The target is S100-B, a small calcium-binding protein, here from the smelt family (Osmeridae). Its binding site is a largely hydrophobic surface of helices and a connecting loop, with polar residues around it.

Target sequence: MTDLENSLATIIDVFHKHAEKEGDKHKLKKSELKDLINDELPNLVGQVKDQATMDSLMESLDSDGDSECDFQEFMTFITMVAVCCHEFFEHHEDE

The binder is a nanobody with three binding loops, CDR1 to CDR3, numbered sequentially rather than by an antibody scheme.

Starting design, the first running best: EVQLVESGGGVVQPGGSLRLSCVASRISSSILVMAWYRQTPGNQRDWLATITILGFALYADSVKGRFTVSRDNAKNTVYLQMNSLRPEDTALYYCRDAMTGYWGQGTLVTVSS

Every structure and outcome here comes from computation, not experiment.

## Mutant 1

What does serine in place of Leu32, in the binder's CDR1, do? It is predicted to weaken binding. Leucine rests against the target's Ser60 and Met80, whereas serine keeps only Met80. The backbone of binder Ser30 also loses its hydrogen bond to target Ser60, so leucine's bulk may help seat the loop.

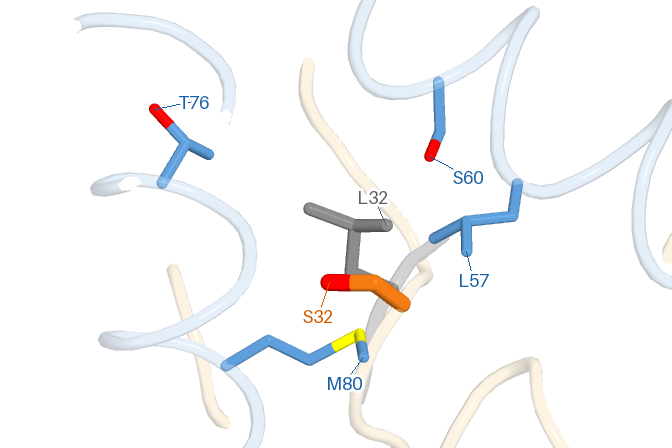
Serine in place of Leu32 near target Ser60 and Met80, with the old side chain gray, the new one orange and target residues blue. These views use one predicted model apiece and draw its polar contacts as dashes; some don't hold up in repeat predictions, and the text doesn't count them.

## Mutant 2

How does aspartate in place of Thr52, in CDR2, fare? The swap is predicted to be tolerated, with no clear gain. Threonine touches the target's Met80 and Cys84, and aspartate only Met80, suggesting that threonine's contact with Cys84 contributes little. The running best stands.

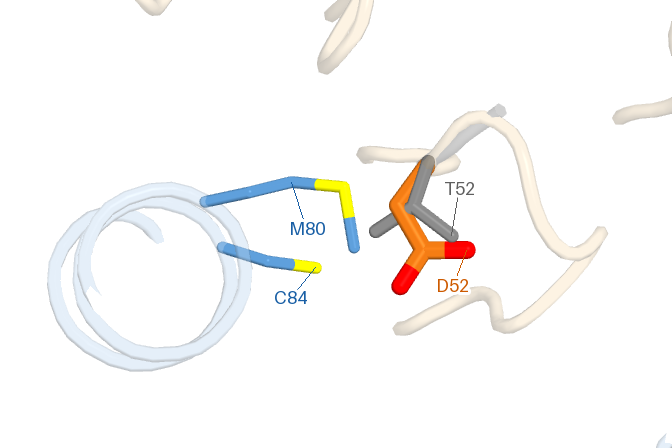
Aspartate in place of Thr52, with target Met80 and Cys84.

## Mutant 3

What about asparagine in place of Thr50, also in CDR2? This is expected to help. Threonine simply lies against the target's Cys84, while asparagine also hydrogen-bonds to that residue's backbone, probably because its amide reaches farther. Binder Val33 gains contact with Cys84 too. The mutant becomes the running best.

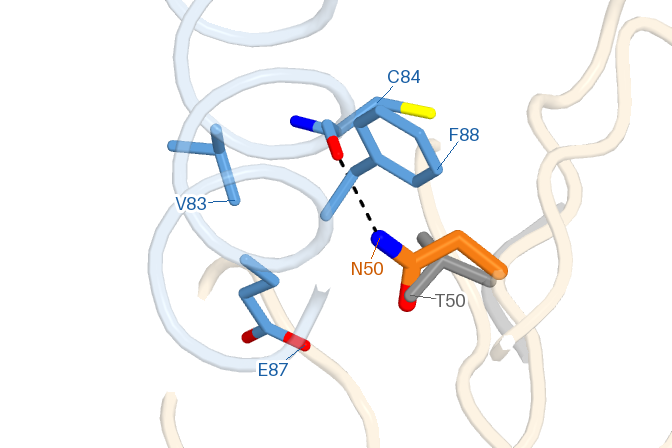
Asparagine in place of Thr50, with target Val83, Cys84, Glu87 and Phe88.

## Mutant 4

Does phenylalanine in place of Ser28, in CDR1, matter? It is predicted to impair binding, and is dropped. Serine only grazes the target's Glu59, and the ring finds no lasting partner. The contacts leave the decline unexplained.

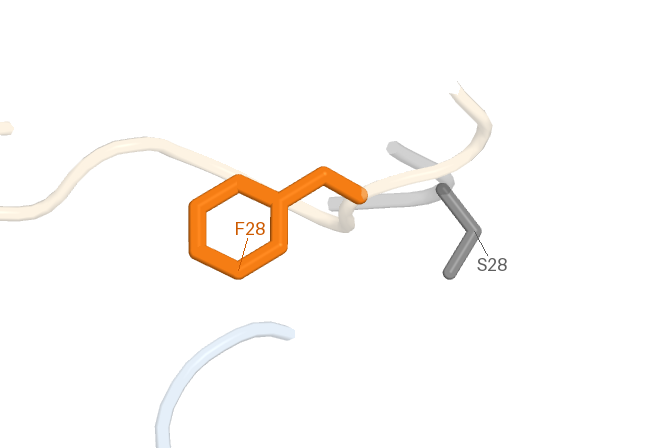
Phenylalanine in place of Ser28, with no target residue close enough to draw.

## Mutant 5

What follows from leucine in place of the binder's Asn50? The mutant is predicted to bind worse. Leucine touches the target's Cys84 and Glu87 but cannot form asparagine's hydrogen bond to the Cys84 backbone. Binder Leu32, Val33 and Trp47 also lose contacts. Similar size seems no substitute for the amide, so asparagine stays.

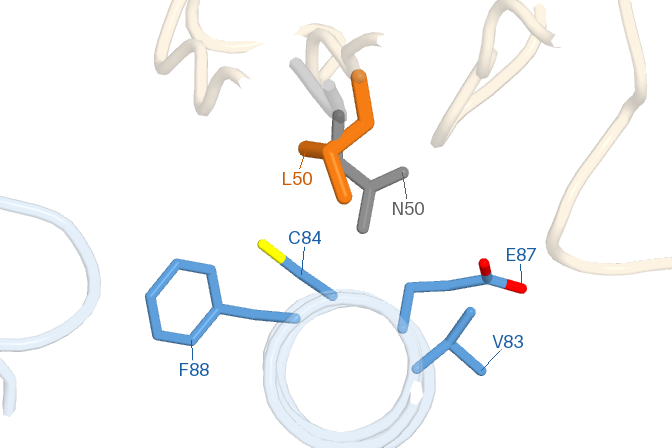
Leucine in place of Asn50, with target Val83, Cys84, Glu87 and Phe88.

## Mutant 6

How does leucine in place of Val33, in CDR1, turn out? It is predicted to be advantageous. Valine meets the target's Met80 and Cys84, while the longer leucine meets Val83 and Cys84. It may fit this nonpolar stretch of helix more snugly, although binder Leu54 loses Met80 and binder Met99 loses Val83. Leu33 joins the running best.

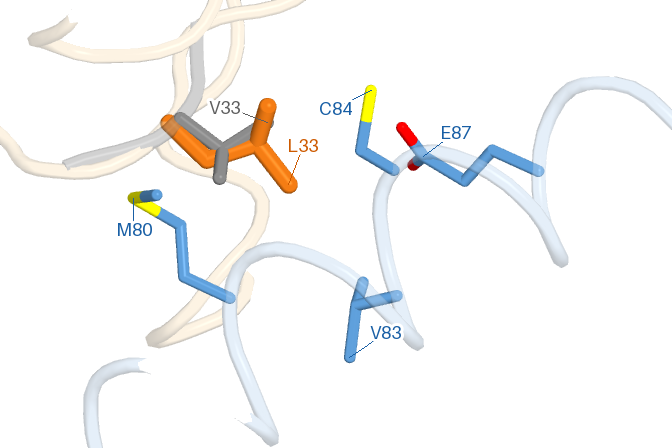
Leucine in place of Val33, with target Met80, Val83, Cys84 and Glu87.

## Mutant 7

What is the effect of aspartate in place of Leu54, in CDR2? It is predicted to be severely damaging. Leucine nestles among the target's Ile37, Val45, Val48, Leu57 and Phe77, and with aspartate no reliable bound arrangement emerges. Burying a charge in this oily pocket would probably cost too much.

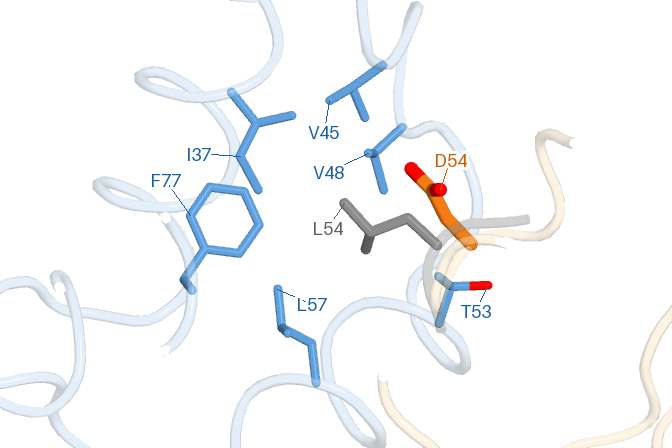
Aspartate in place of Leu54, laid onto the earlier design's pose, with target Ile37, Val45, Val48, Leu57 and Phe77.

## Mutant 8

What happens with tyrosine in place of Ile53 and phenylalanine in place of Leu54, both in CDR2? The pair is expected to hurt badly. Isoleucine had covered the target's Ser56, Leu57 and Met80, beside leucine's pocket, but the mutant cannot be placed with confidence. The rings may be too bulky, though neither swap can be blamed alone.

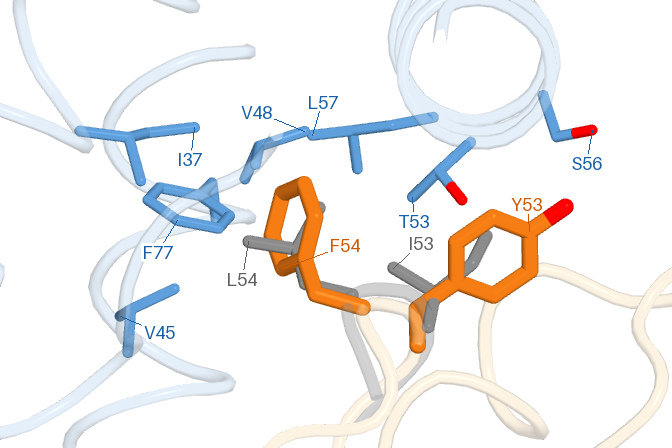
Tyrosine in place of Ile53 and phenylalanine in place of Leu54, with target Val45, Val48, Ser56, Leu57 and Phe77.

## Mutant 9

And methionine in place of the binder's Thr52? This swap is predicted to strengthen binding. Methionine keeps threonine's contacts with the target's Met80 and Cys84 and extends to Val81. Its long, flexible side chain likely fills nonpolar space that threonine and aspartate cannot reach. Met52 is carried forward.

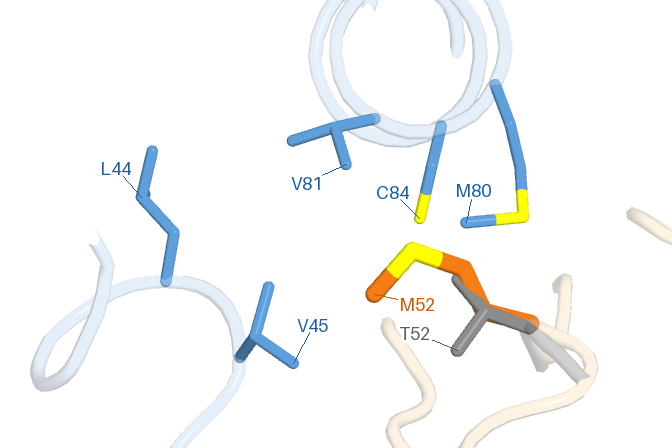
Methionine in place of Thr52, with target Met80, Val81 and Cys84.

## Mutant 10

Where does phenylalanine in place of the binder's Asn50 lead? The mutant is predicted to bind far worse. In the running best, asparagine now hydrogen-bonds to the target's Glu87 as well as the Cys84 backbone. Phenylalanine can do neither and may crowd the helix, and no dependable model of the complex results.

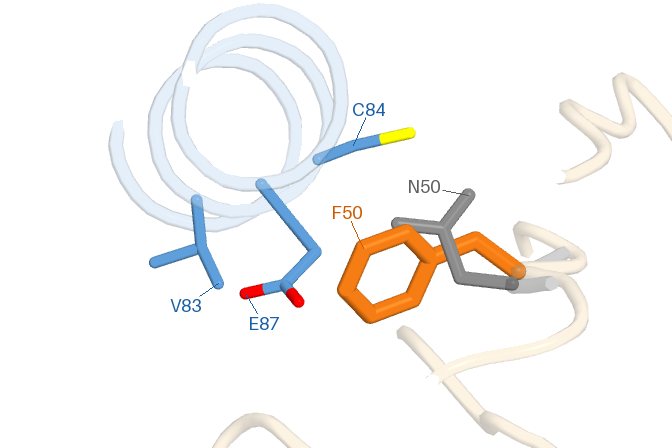
Phenylalanine in place of Asn50, with target Val83, Cys84 and Glu87.

## Mutant 11

What comes of tyrosine in place of Leu58, in CDR2? It is predicted to be tolerated, leaving binding about the same. Tyrosine keeps leucine's contacts with the target's Cys84 and Phe88 and adds a hydrogen bond to the backbone of target Leu44. Neighbors shift, with binder Ile53 losing Met80 and binder Leu54 trading Val45 for Thr53, so gains and losses may cancel. The running best keeps Leu58.

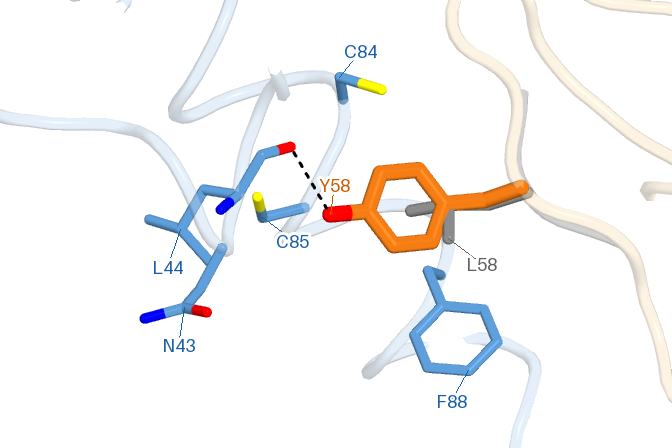
Tyrosine in place of Leu58, with target Leu44, Cys84 and Phe88.

## Mutant 12

How does the design respond to threonine in place of the binder's Ile53? The swap is predicted to weaken binding sharply. Threonine retains the target's Ser56 and Leu57 but loses Met80. That contact also vanishes in mutant 11 without harm, so threonine's smaller, more polar surface may be the greater problem.

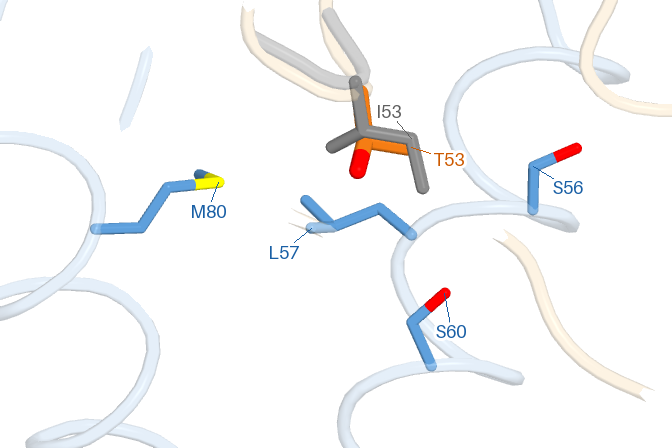
Threonine in place of Ile53, with target Ser56, Leu57 and Met80.

## Mutant 13

What if threonine returns in place of the binder's Asn50? The reversal is expected to hurt. Threonine still touches the target's Cys84, but asparagine's hydrogen bonds to that backbone and to Glu87 are gone. Glu87 also exchanges binder Trp47 for Tyr37 as a hydrogen-bond partner. The amide apparently still matters alongside Leu33 and Met52, and it stays.

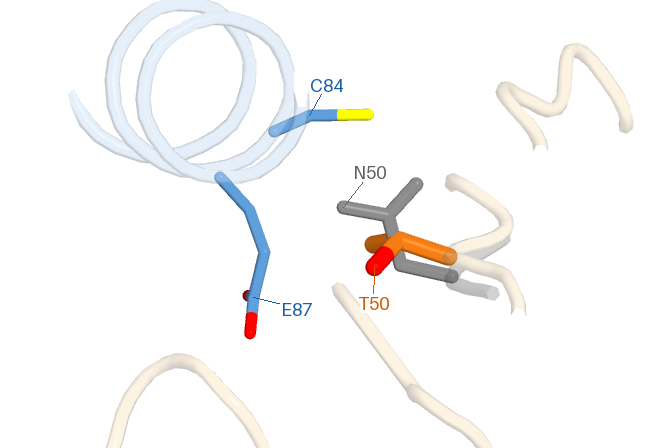
Threonine in place of Asn50, with target Cys84 and Glu87.

## Mutant 14

What does histidine in place of the binder's Ile53 bring? It is predicted to impair binding greatly. Histidine keeps the target's Ser56 and Leu57 and even hydrogen-bonds to Ser56, but loses Met80. In CDR1, Ser29 parts from target Glu59 and Ser60, and Ser30 loses its bond to Ser60. Like threonine, histidine seems a poor replacement for a nonpolar side chain here.

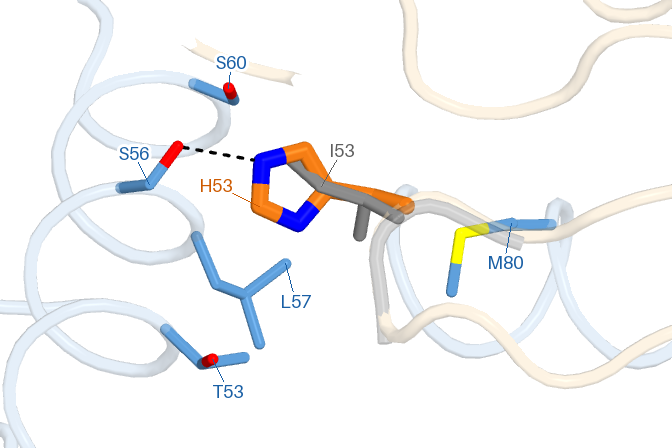
Histidine in place of Ile53, with target Ser56, Leu57, Ser60 and Met80.

## Mutant 15

How do tyrosine in place of Leu58, in CDR2, and serine in place of Ala98, in CDR3, fare together? They are predicted to improve binding. Tyrosine again holds the target's Cys84 and Phe88 and bonds to the Leu44 backbone. Alanine merely brushes target Val83 and Glu87, whereas serine hydrogen-bonds to Glu87. Since tyrosine alone makes little difference, serine probably supplies the gain, though it is untested without tyrosine. Both enter the running best.

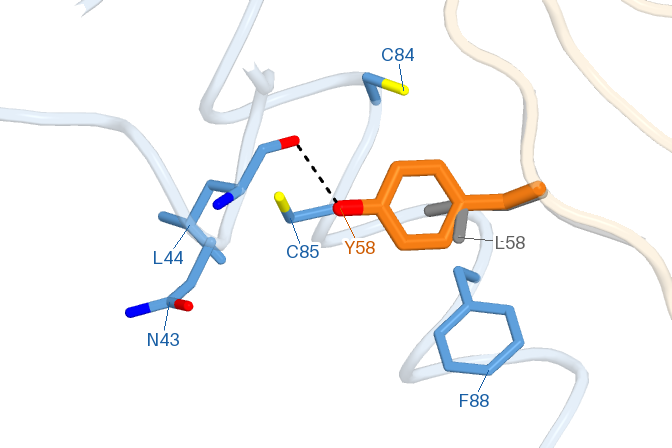
Tyrosine in place of Leu58, with target Leu44, Cys84 and Phe88.

## Mutant 16

What results from phenylalanine in place of Met52 and tyrosine in place of Leu54, both in CDR2? The combination is predicted to be highly damaging. Methionine had fitted against the target's Val45, Met80, Val81 and Cys84, and leucine against Val48, Thr53, Leu57 and Phe77. With the rings, no trustworthy placement is found. Crowding is plausible, but the swaps' separate effects are unknown.

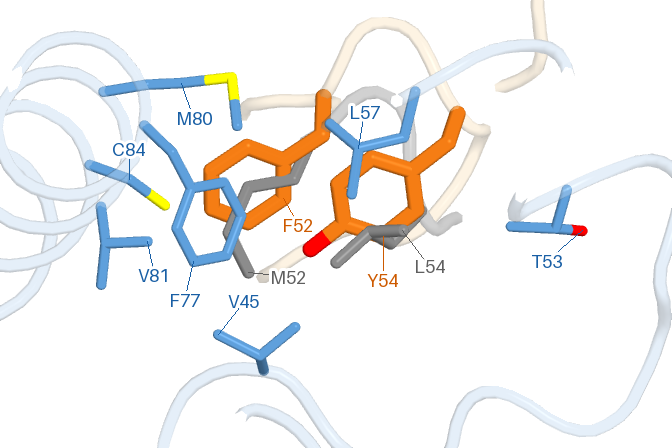
Phenylalanine in place of Met52 and tyrosine in place of Leu54, with target Val45, Leu57, Phe77, Met80, Val81 and Cys84.

## What this target wants

The best design overall is mutant 15, which carries Leu33, Asn50, Met52, Tyr58 and Ser98. Its interface is modelled with confidence, and it is predicted to bind far better than the starting design.

Final sequence: EVQLVESGGGVVQPGGSLRLSCVASRISSSILLMAWYRQTPGNQRDWLANIMILGFAYYADSVKGRFTVSRDNAKNTVYLQMNSLRPEDTALYYCRDSMTGYWGQGTLVTVSS

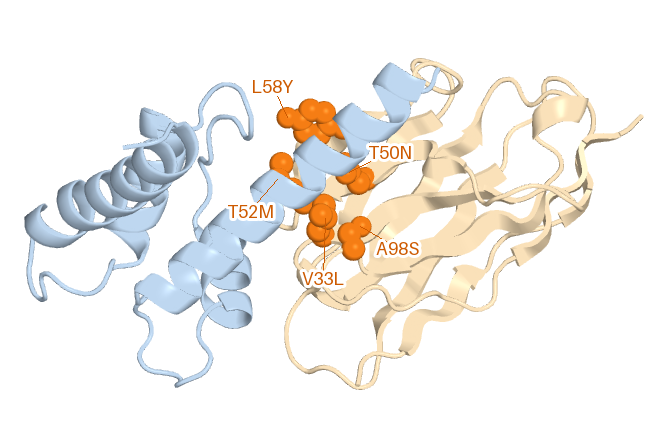
The final complex, with the target pale blue, the binder pale orange and side chains that differ from the start as orange spheres.

The predictions favor a core of nonpolar, nonaromatic side chains in CDR2. Binder Leu54 sits in the pocket by target Val48, Leu57 and Phe77, Ile53 lies against target Ser56 and Leu57, and Met52 reaches target Val45, Met80, Val81 and Cys84. In CDR1, leucine is preferred at position 32, by target Ser60 and Met80, and at 33, by target Val83 and Cys84.

Beside that core, they favor compact hydrogen-bond donors: binder Asn50 for the target's Cys84 backbone and Glu87, and probably Ser98 for Glu87. Binder position 58, against target Phe88, accepts leucine or tyrosine.

They disfavor aspartate at binder position 54, polar replacements at 53, serine at 32, phenylalanine at 28 and loss of the amide at 50. Paired aromatic swaps at 52 and 54, or at 53 and 54, also fare badly. An added hydrogen bond is no guarantee of a predicted gain, especially when nearby packing is lost.